The target, antitoxin HigA-2 from Vibrio cholerae serotype O1: MSNRDLFAELSSALVEAKQHSEGKLTLKTHHVNDVGELNISPDEIVSIREQFNMSRGVFARLLHTSSRTLENWEQGRSVPNGQAVTLLKLVQRHPETLSHIAEL

The starting binder, an antibody Fv: VH: EVQLVQSGAEVKKPGSSVKVSCKASGGTFRHDVISWVRQAPGQGLEWMGGIIPILDYINYAQKFQGRVTITADESTSTAYMELSSLRSEDTAVYYCARQDLFDIIYFASLDSWGQGTLVTVSS VL: NFMLTQPHSVSESPGKTVTISCTRSSGKIGRSSVYWYQQRPGSAPTTVIYRNNQRPSGVPDRFSGSIDSSSNSASLTISGLKTEDEADYYCQSSDSDSDIRVFGGGTKLTVL

Backbone model:
């Protein structure tokens, strides 16, 4: 997946979320599009981490979150917020993003 | 490409400590996953612990918890393993080994091992 | 915690094929990457397989790795055996949730 495609996808999701939050977006035909399009399952989160062959502790530290928070996401005890989902989707589709995060 | 060069052999008395160094050259140290692995004479490989310098992330095998300390110095590209309260059973060759934290991204994972450091614990 | 069990020794003739097994005692094999190391006497180990079935640059294509879910084991297969393949071979993996790494007991390969 090209970087251009990912940026466009991310930008669109962020604009729609902002407009929905502000009550500006008419929801007749787009209700599902605005909120439900960007999600991730517990199994997908585990799969991303295992793709990198990383422990929960290492992966959580790279994502600047706690091991407990990541465990809760992976076990379905909590749901990542929209920003965390966006980050996980970026890493899933563009694995090099994770190495860029490490350099921050 | 990355070479790991370890400090020389040591002879130690029971109850003392040993600190083995592992200097990386020819590559980027900060993305390394450095493991310490030992091998007693005639025995297999035993993982002791590891460090990821860019994350300041350290993990130890339960068997060595409380006796082993692993550190890294990015400015010298050197990892260290210190084992305290030495016993005769700690006589072994101690290896450092590296993997790239992001080997899936670069497609050119070149694991490398240091030459080994013999530590002999005798009275 | 888990264990990786390997046969103590295997032997086979030059030109033949050998398979070295690595059975995981608990947890599903292959969820964490399986590595295979070759160690010749007096030398440091070298990696011959990473990520279950990938060969590092410079490792001959007669070395291959595989996962068998039904036996919960990994295998190193060496075809076209050469006398220089005579060595100890170790598998290694980790817990998928922790960063604790475990080596198998090692297998001595004799090429007769």

The site comprised two mostly helical stretches of the target, R49 to L62 and P95 to E103, with a loop at N53 to S55. Heavy CDR-H3 covered a hydrophobic patch around F52, M54 and L98, with CDR-H2 alongside, while the light chain met the charged R49, E50 and R56.

Binder residues are marked heavy or light, and unmarked residues are the target's. Numbering runs sequentially along each chain. The parent means the best design so far. All structures and binding outcomes were computed, and none was measured.

The first mutant combined heavy F102M and heavy I105Q. The phenylalanine had rested against M54, L62, L98, S99 and A102, and the isoleucine against F52, P95 and E96. Predicted binding was lower. Methionine missed M54 and A102, and glutamine found no stable partner, suggesting poorer coverage of the hydrophobic patch.

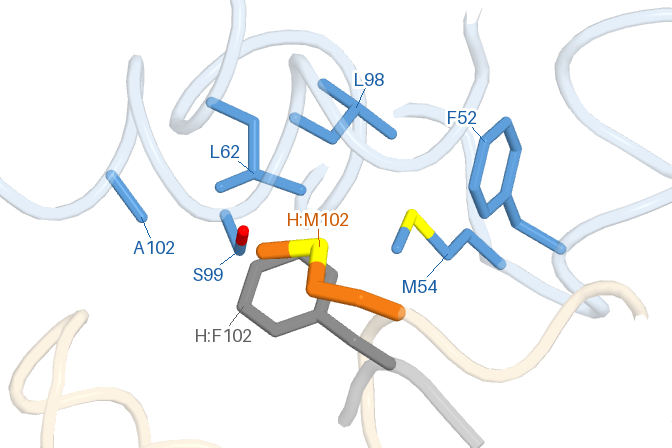
Heavy F102M near F52, M54, L62, L98, S99 and A102, with the old side chain gray, the new one orange and target residues blue. Dashes in these pictures mark polar contacts in a single prediction; only those that persist from model to model count as bonds in the text.

Next came heavy I54N, light Y35L and light D97E. The old residues had, respectively, touched A102, grazed N53 and formed salt bridges with R49 and R56. The set seemed to hurt modelled binding. The A102 and N53 contacts faded, and the longer glutamate bridged only R56; any of these losses could have mattered.

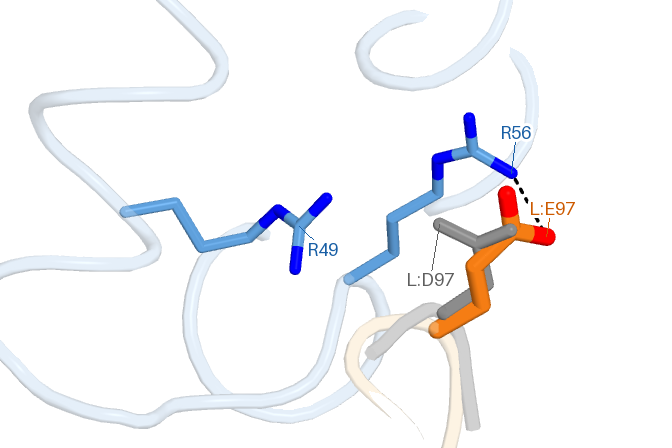
Light D97E beside R49 and R56.

Heavy L55K replaced a leucine lying against R61 and L62, its backbone hydrogen-bonded to R61. The edit was predicted to be neutral, and the parent stayed. Lysine left L62 but hydrogen-bonded to the backbone of A102 and L104, perhaps an even trade.

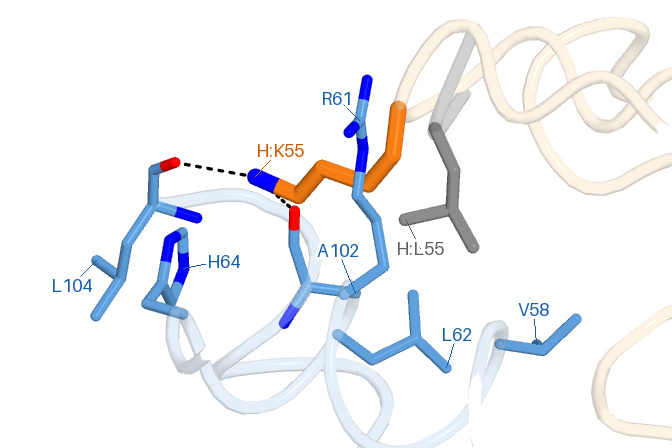
Heavy L55K among R61, L62, A102 and L104.

Heavy I104G removed a side chain touching Q51 and F52, alongside heavy Q99E and light Q54E at positions without stable contacts. Together they appeared inconsequential for predicted binding and were not kept. Glycine made no lasting contact, but new hydrogen bonds from light D97 to G57 and S67 may have compensated.

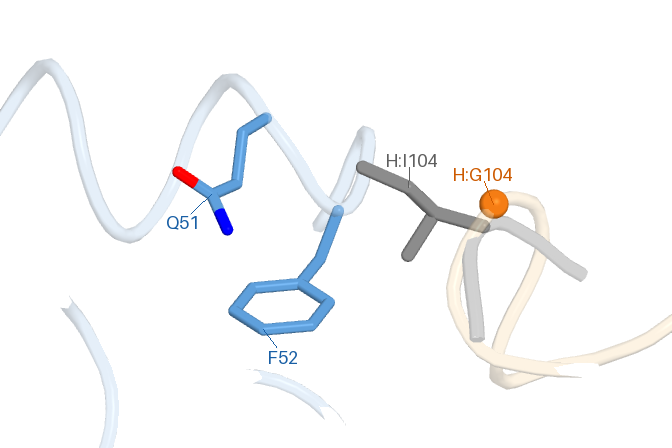
Heavy I104G beside Q51 and F52.

Heavy I54V shortened a residue touching A102, while light S96L replaced a serine whose backbone bonded to R49. The pair seemed to help in the model and became the parent. Valine retained A102. Leucine retained the R49 bond, lay along E50, N53, M54 and S55, and added a backbone bond with R56. Extra buried surface was a plausible reason, though this mutant did not separate the edits.

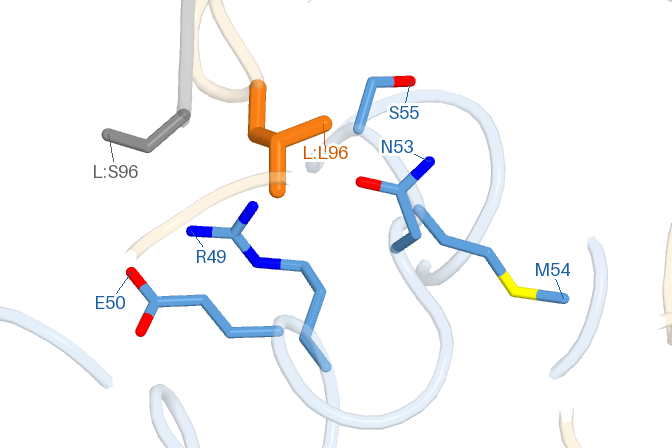
Light S96L with R49, E50, N53, M54 and S55.

Heavy I104W and light D97K altered a contact with F52 and a salt bridge with R56. This mutant was expected to bind less strongly. Tryptophan also reached P95 and L98, but lysine put a positive charge beside R56, and repulsion may have outweighed the added packing.

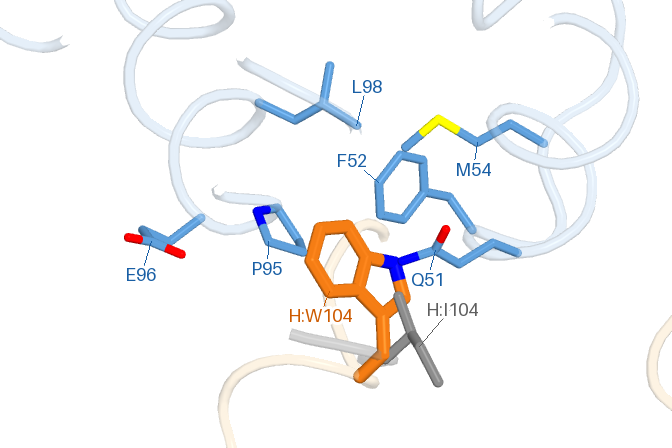
Heavy I104W near F52, M54, P95 and L98.

Light L96S removed the leucine lying along the target's loop, joined by heavy D111L and light I100T at noncontacting positions. Computed binding was steady, and the parent stayed. Serine held only the backbone bond with R56, so the leucine's packing looked dispensable here, perhaps offset by new CDR-H3 contacts with L6 and F7.

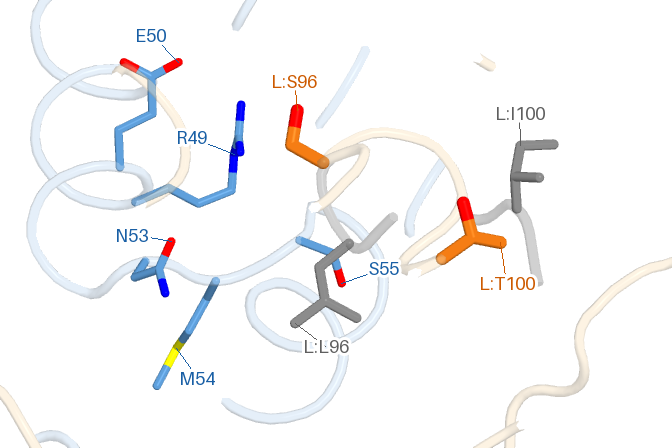
Light L96S and light I100T with R49, E50 and N53 to S55.

Heavy I52V, heavy I105N and light R31H changed residues that had, respectively, touched V58, touched F52, P95 and E96, and paired with the charge of E50. The trio seemed to hurt predicted binding. Valine and asparagine disengaged, and histidine touched E50 without a salt bridge. Lost packing and lost charge pairing were both possible causes.

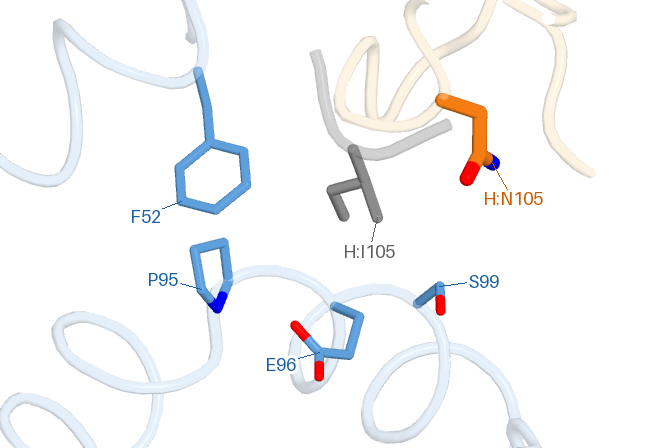
Heavy I105N near F52, P95, E96 and S99.

Heavy I104F, made alone, replaced an isoleucine that touched only F52 in the parent. It was predicted to be slightly beneficial and was carried forward. The ring reached F52, M54, P95 and L98, probably filling the nonpolar patch more fully, although heavy I105 gave up F52.

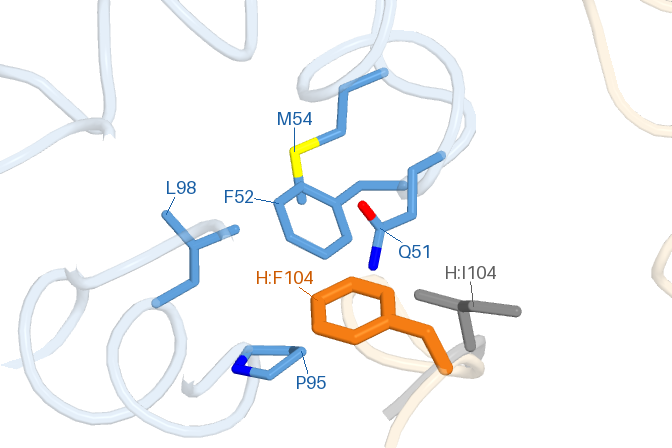
Heavy I104F among Q51, F52, M54, P95 and L98.

Heavy L101I moved the branch point of a side chain resting on M54. It appeared detrimental to modelled binding. Isoleucine only skimmed M54 and L62, and heavy F104 lost L98. Because the two isomers are similarly hydrophobic, shape was the likely problem.

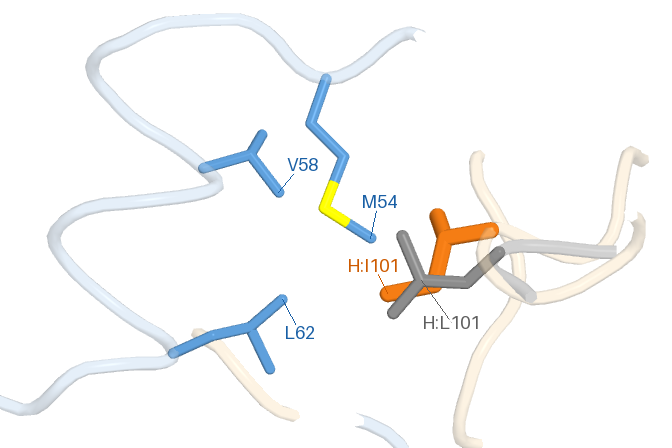
Heavy L101I beside M54, V58 and L62.

Light Y35H replaced a tyrosine that only brushed N53. In the prediction, the change seemed to hurt. Histidine brushed N53 too, so direct contacts did not explain the result. Heavy F102 and heavy F104 both lost M54, hinting that the tyrosine helped position CDR-H3.

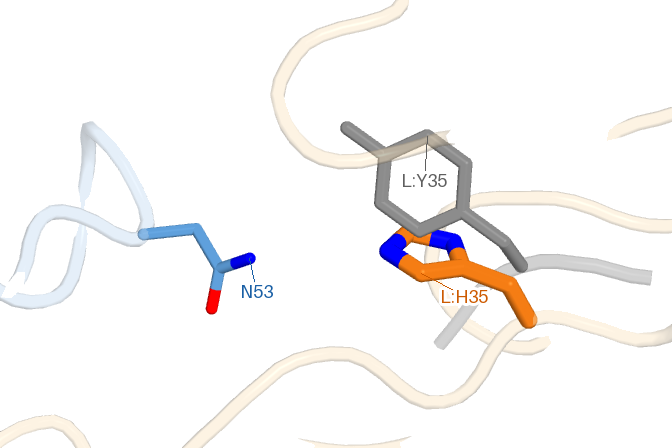
Light Y35H beside N53.

Heavy F107G, light Q54E and light R101E all changed residues without stable target contacts. The mutant was expected to bind about as strongly and was not kept. The replacements also stayed clear of the target, which probably made the changes in size and charge tolerable.

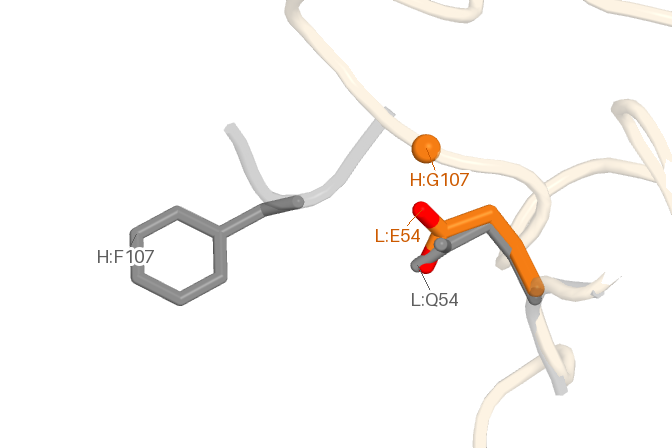
Heavy F107G and light Q54E, with the old binder laid onto the new pose and no target residue close enough to draw.

Heavy F104I removed the ring touching F52, M54, P95 and L98, together with heavy L110T at a noncontacting position. Predicted binding was slightly lower. Isoleucine reached only F52 and N53, consistent with the ring's modest advantage when tested alone.

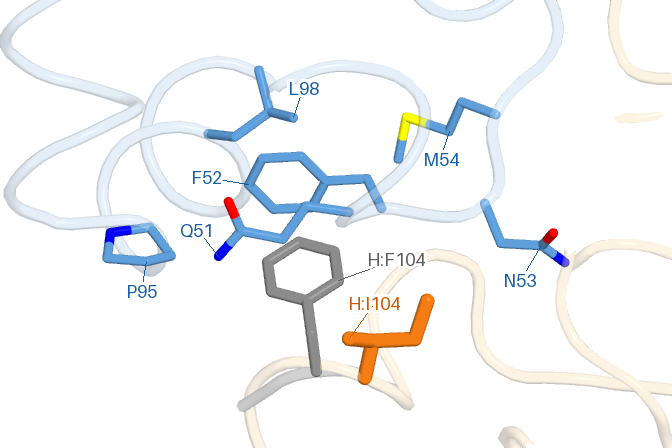
Heavy F104I near F52, N53, M54, P95 and L98.

Heavy Y57L replaced a tyrosine lying on G57 and V58, while heavy F104I and light L96S restored the starting residues at the hydrophobic patch and the loop. The combination seemed to hurt computed binding. Heavy L57 kept only V58, heavy I104 met Q51 and F52, and light S96 kept only its R56 backbone bond. Several small packing losses may have added up.

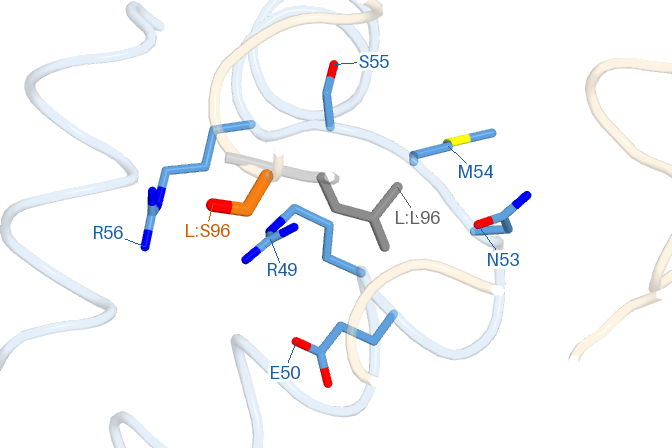
Light L96S with R49, E50 and N53 to R56.

Heavy F102V shrank the residue seated among M54, L62, L98, S99 and A102. Relative to the parent, it was predicted to be severely detrimental. Valine reached only S99, and heavy L101 lost M54 as well. The ring probably anchored the interface by spanning both stretches of the site, which valine was too short to do.

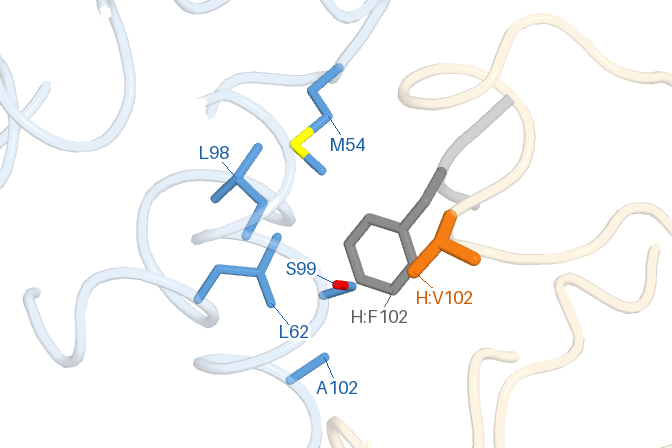
Heavy F102V among M54, L62, L98, S99 and A102.

Heavy V54I restored the original residue at a position touching A102. It appeared inconsequential for predicted binding, so valine stayed. Isoleucine touched A102 too, suggesting that either side chain fitted.

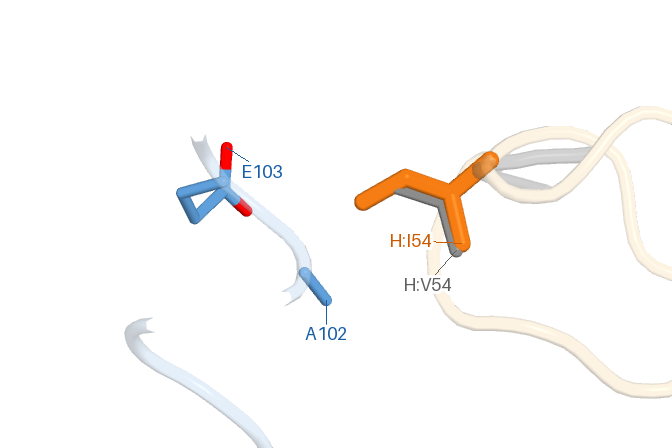
Heavy V54I beside A102 and E103.

Light L96S and light D97S removed the leucine along the loop and the aspartate bridging R49 and R56. The change seemed to do little in the model and was not kept. Light S96 retained backbone bonds to R49 and R56, while light S97 hydrogen-bonded to R56 and G57, possibly making up for the salt bridges.

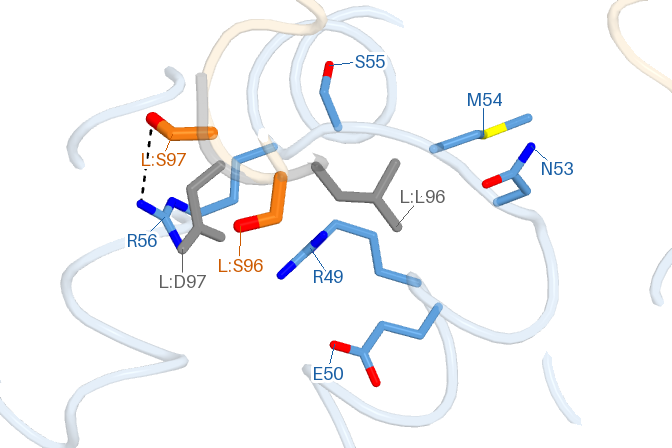
Light L96S and light D97S with R49, E50 and N53 to R56.

Heavy V33T, heavy Q99K and light K28S changed residues with no lasting hold on the target. This mutant was predicted to bind more strongly and became the parent. The new residues made no stable contacts either, so the contacts left the gain unexplained, and no single edit could be credited.

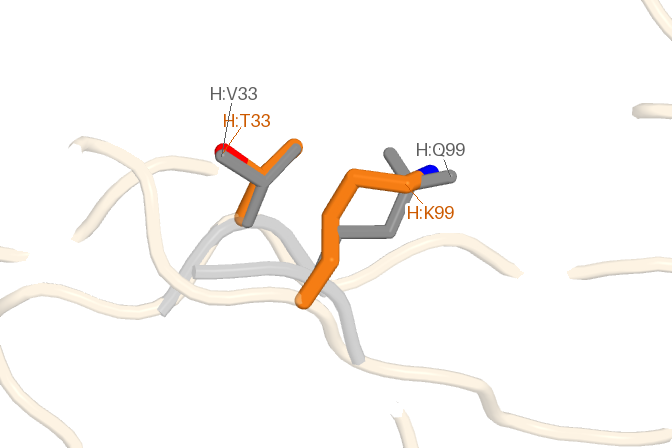
Heavy V33T and heavy Q99K, with no target residue close enough to draw.

On this parent, heavy V54I again replaced the valine touching A102. Predicted binding was steady, and valine stayed. Isoleucine kept that contact, and new hydrogen bonds from heavy Y106 to D5 and S99 brought no evident benefit.

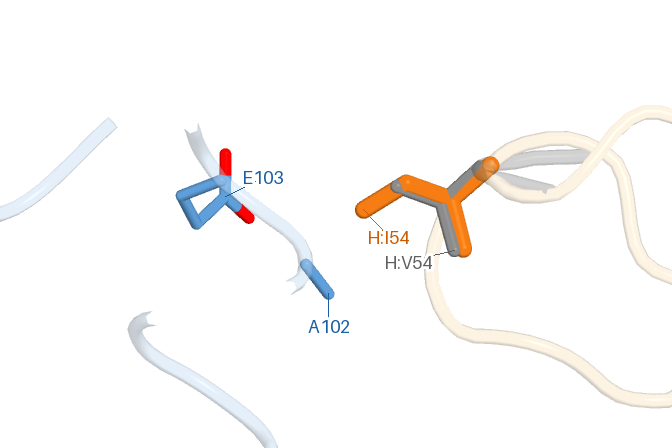
Heavy V54I with A102 and E103.

The best design carried heavy V33T, I54V, Q99K and I104F, with light K28S and S96L. It was predicted to bind far better than the starting Fv, and its interface was modelled with confidence.

Its sequence: VH: EVQLVQSGAEVKKPGSSVKVSCKASGGTFRHDTISWVRQAPGQGLEWMGGIIPVLDYINYAQKFQGRVTITADESTSTAYMELSSLRSEDTAVYYCARKDLFDFIYFASLDSWGQGTLVTVSS VL: NFMLTQPHSVSESPGKTVTISCTRSSGSIGRSSVYWYQQRPGSAPTTVIYRNNQRPSGVPDRFSGSIDSSSNSASLTISGLKTEDEADYYCQSSDLDSDIRVFGGGTKLTVL

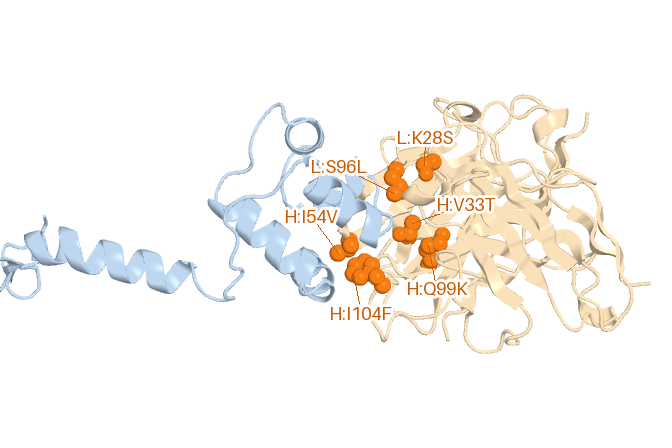
The whole final complex, with the target pale blue, the binder pale orange and side chains that differ from the start as orange spheres.

Above all, the predictions favored well-fitted hydrophobic side chains on CDR-H3. Heavy F102 spanned M54, L62 and L98, heavy F104 added a slight gain around F52 and P95, and heavy L101 suited M54 better than isoleucine did. They also favored keeping light Y35 and, as a set, heavy T33, heavy K99 and light S28, despite little or no direct contact.

The rim was more forgiving. Heavy position 54 accepted valine or isoleucine, and heavy position 55 leucine or lysine. Light L96 arrived with a gain, though serine matched it in some combinations. Facing R49 and R56, light position 97 suited aspartate, or serine when paired with light S96.

The clearest thing to avoid was shrinking heavy F102. Polar residues at heavy position 105, lysine or glutamate at light position 97, and loss of the salt bridge between light R31 and E50 also accompanied weaker predicted binding, though always alongside other edits.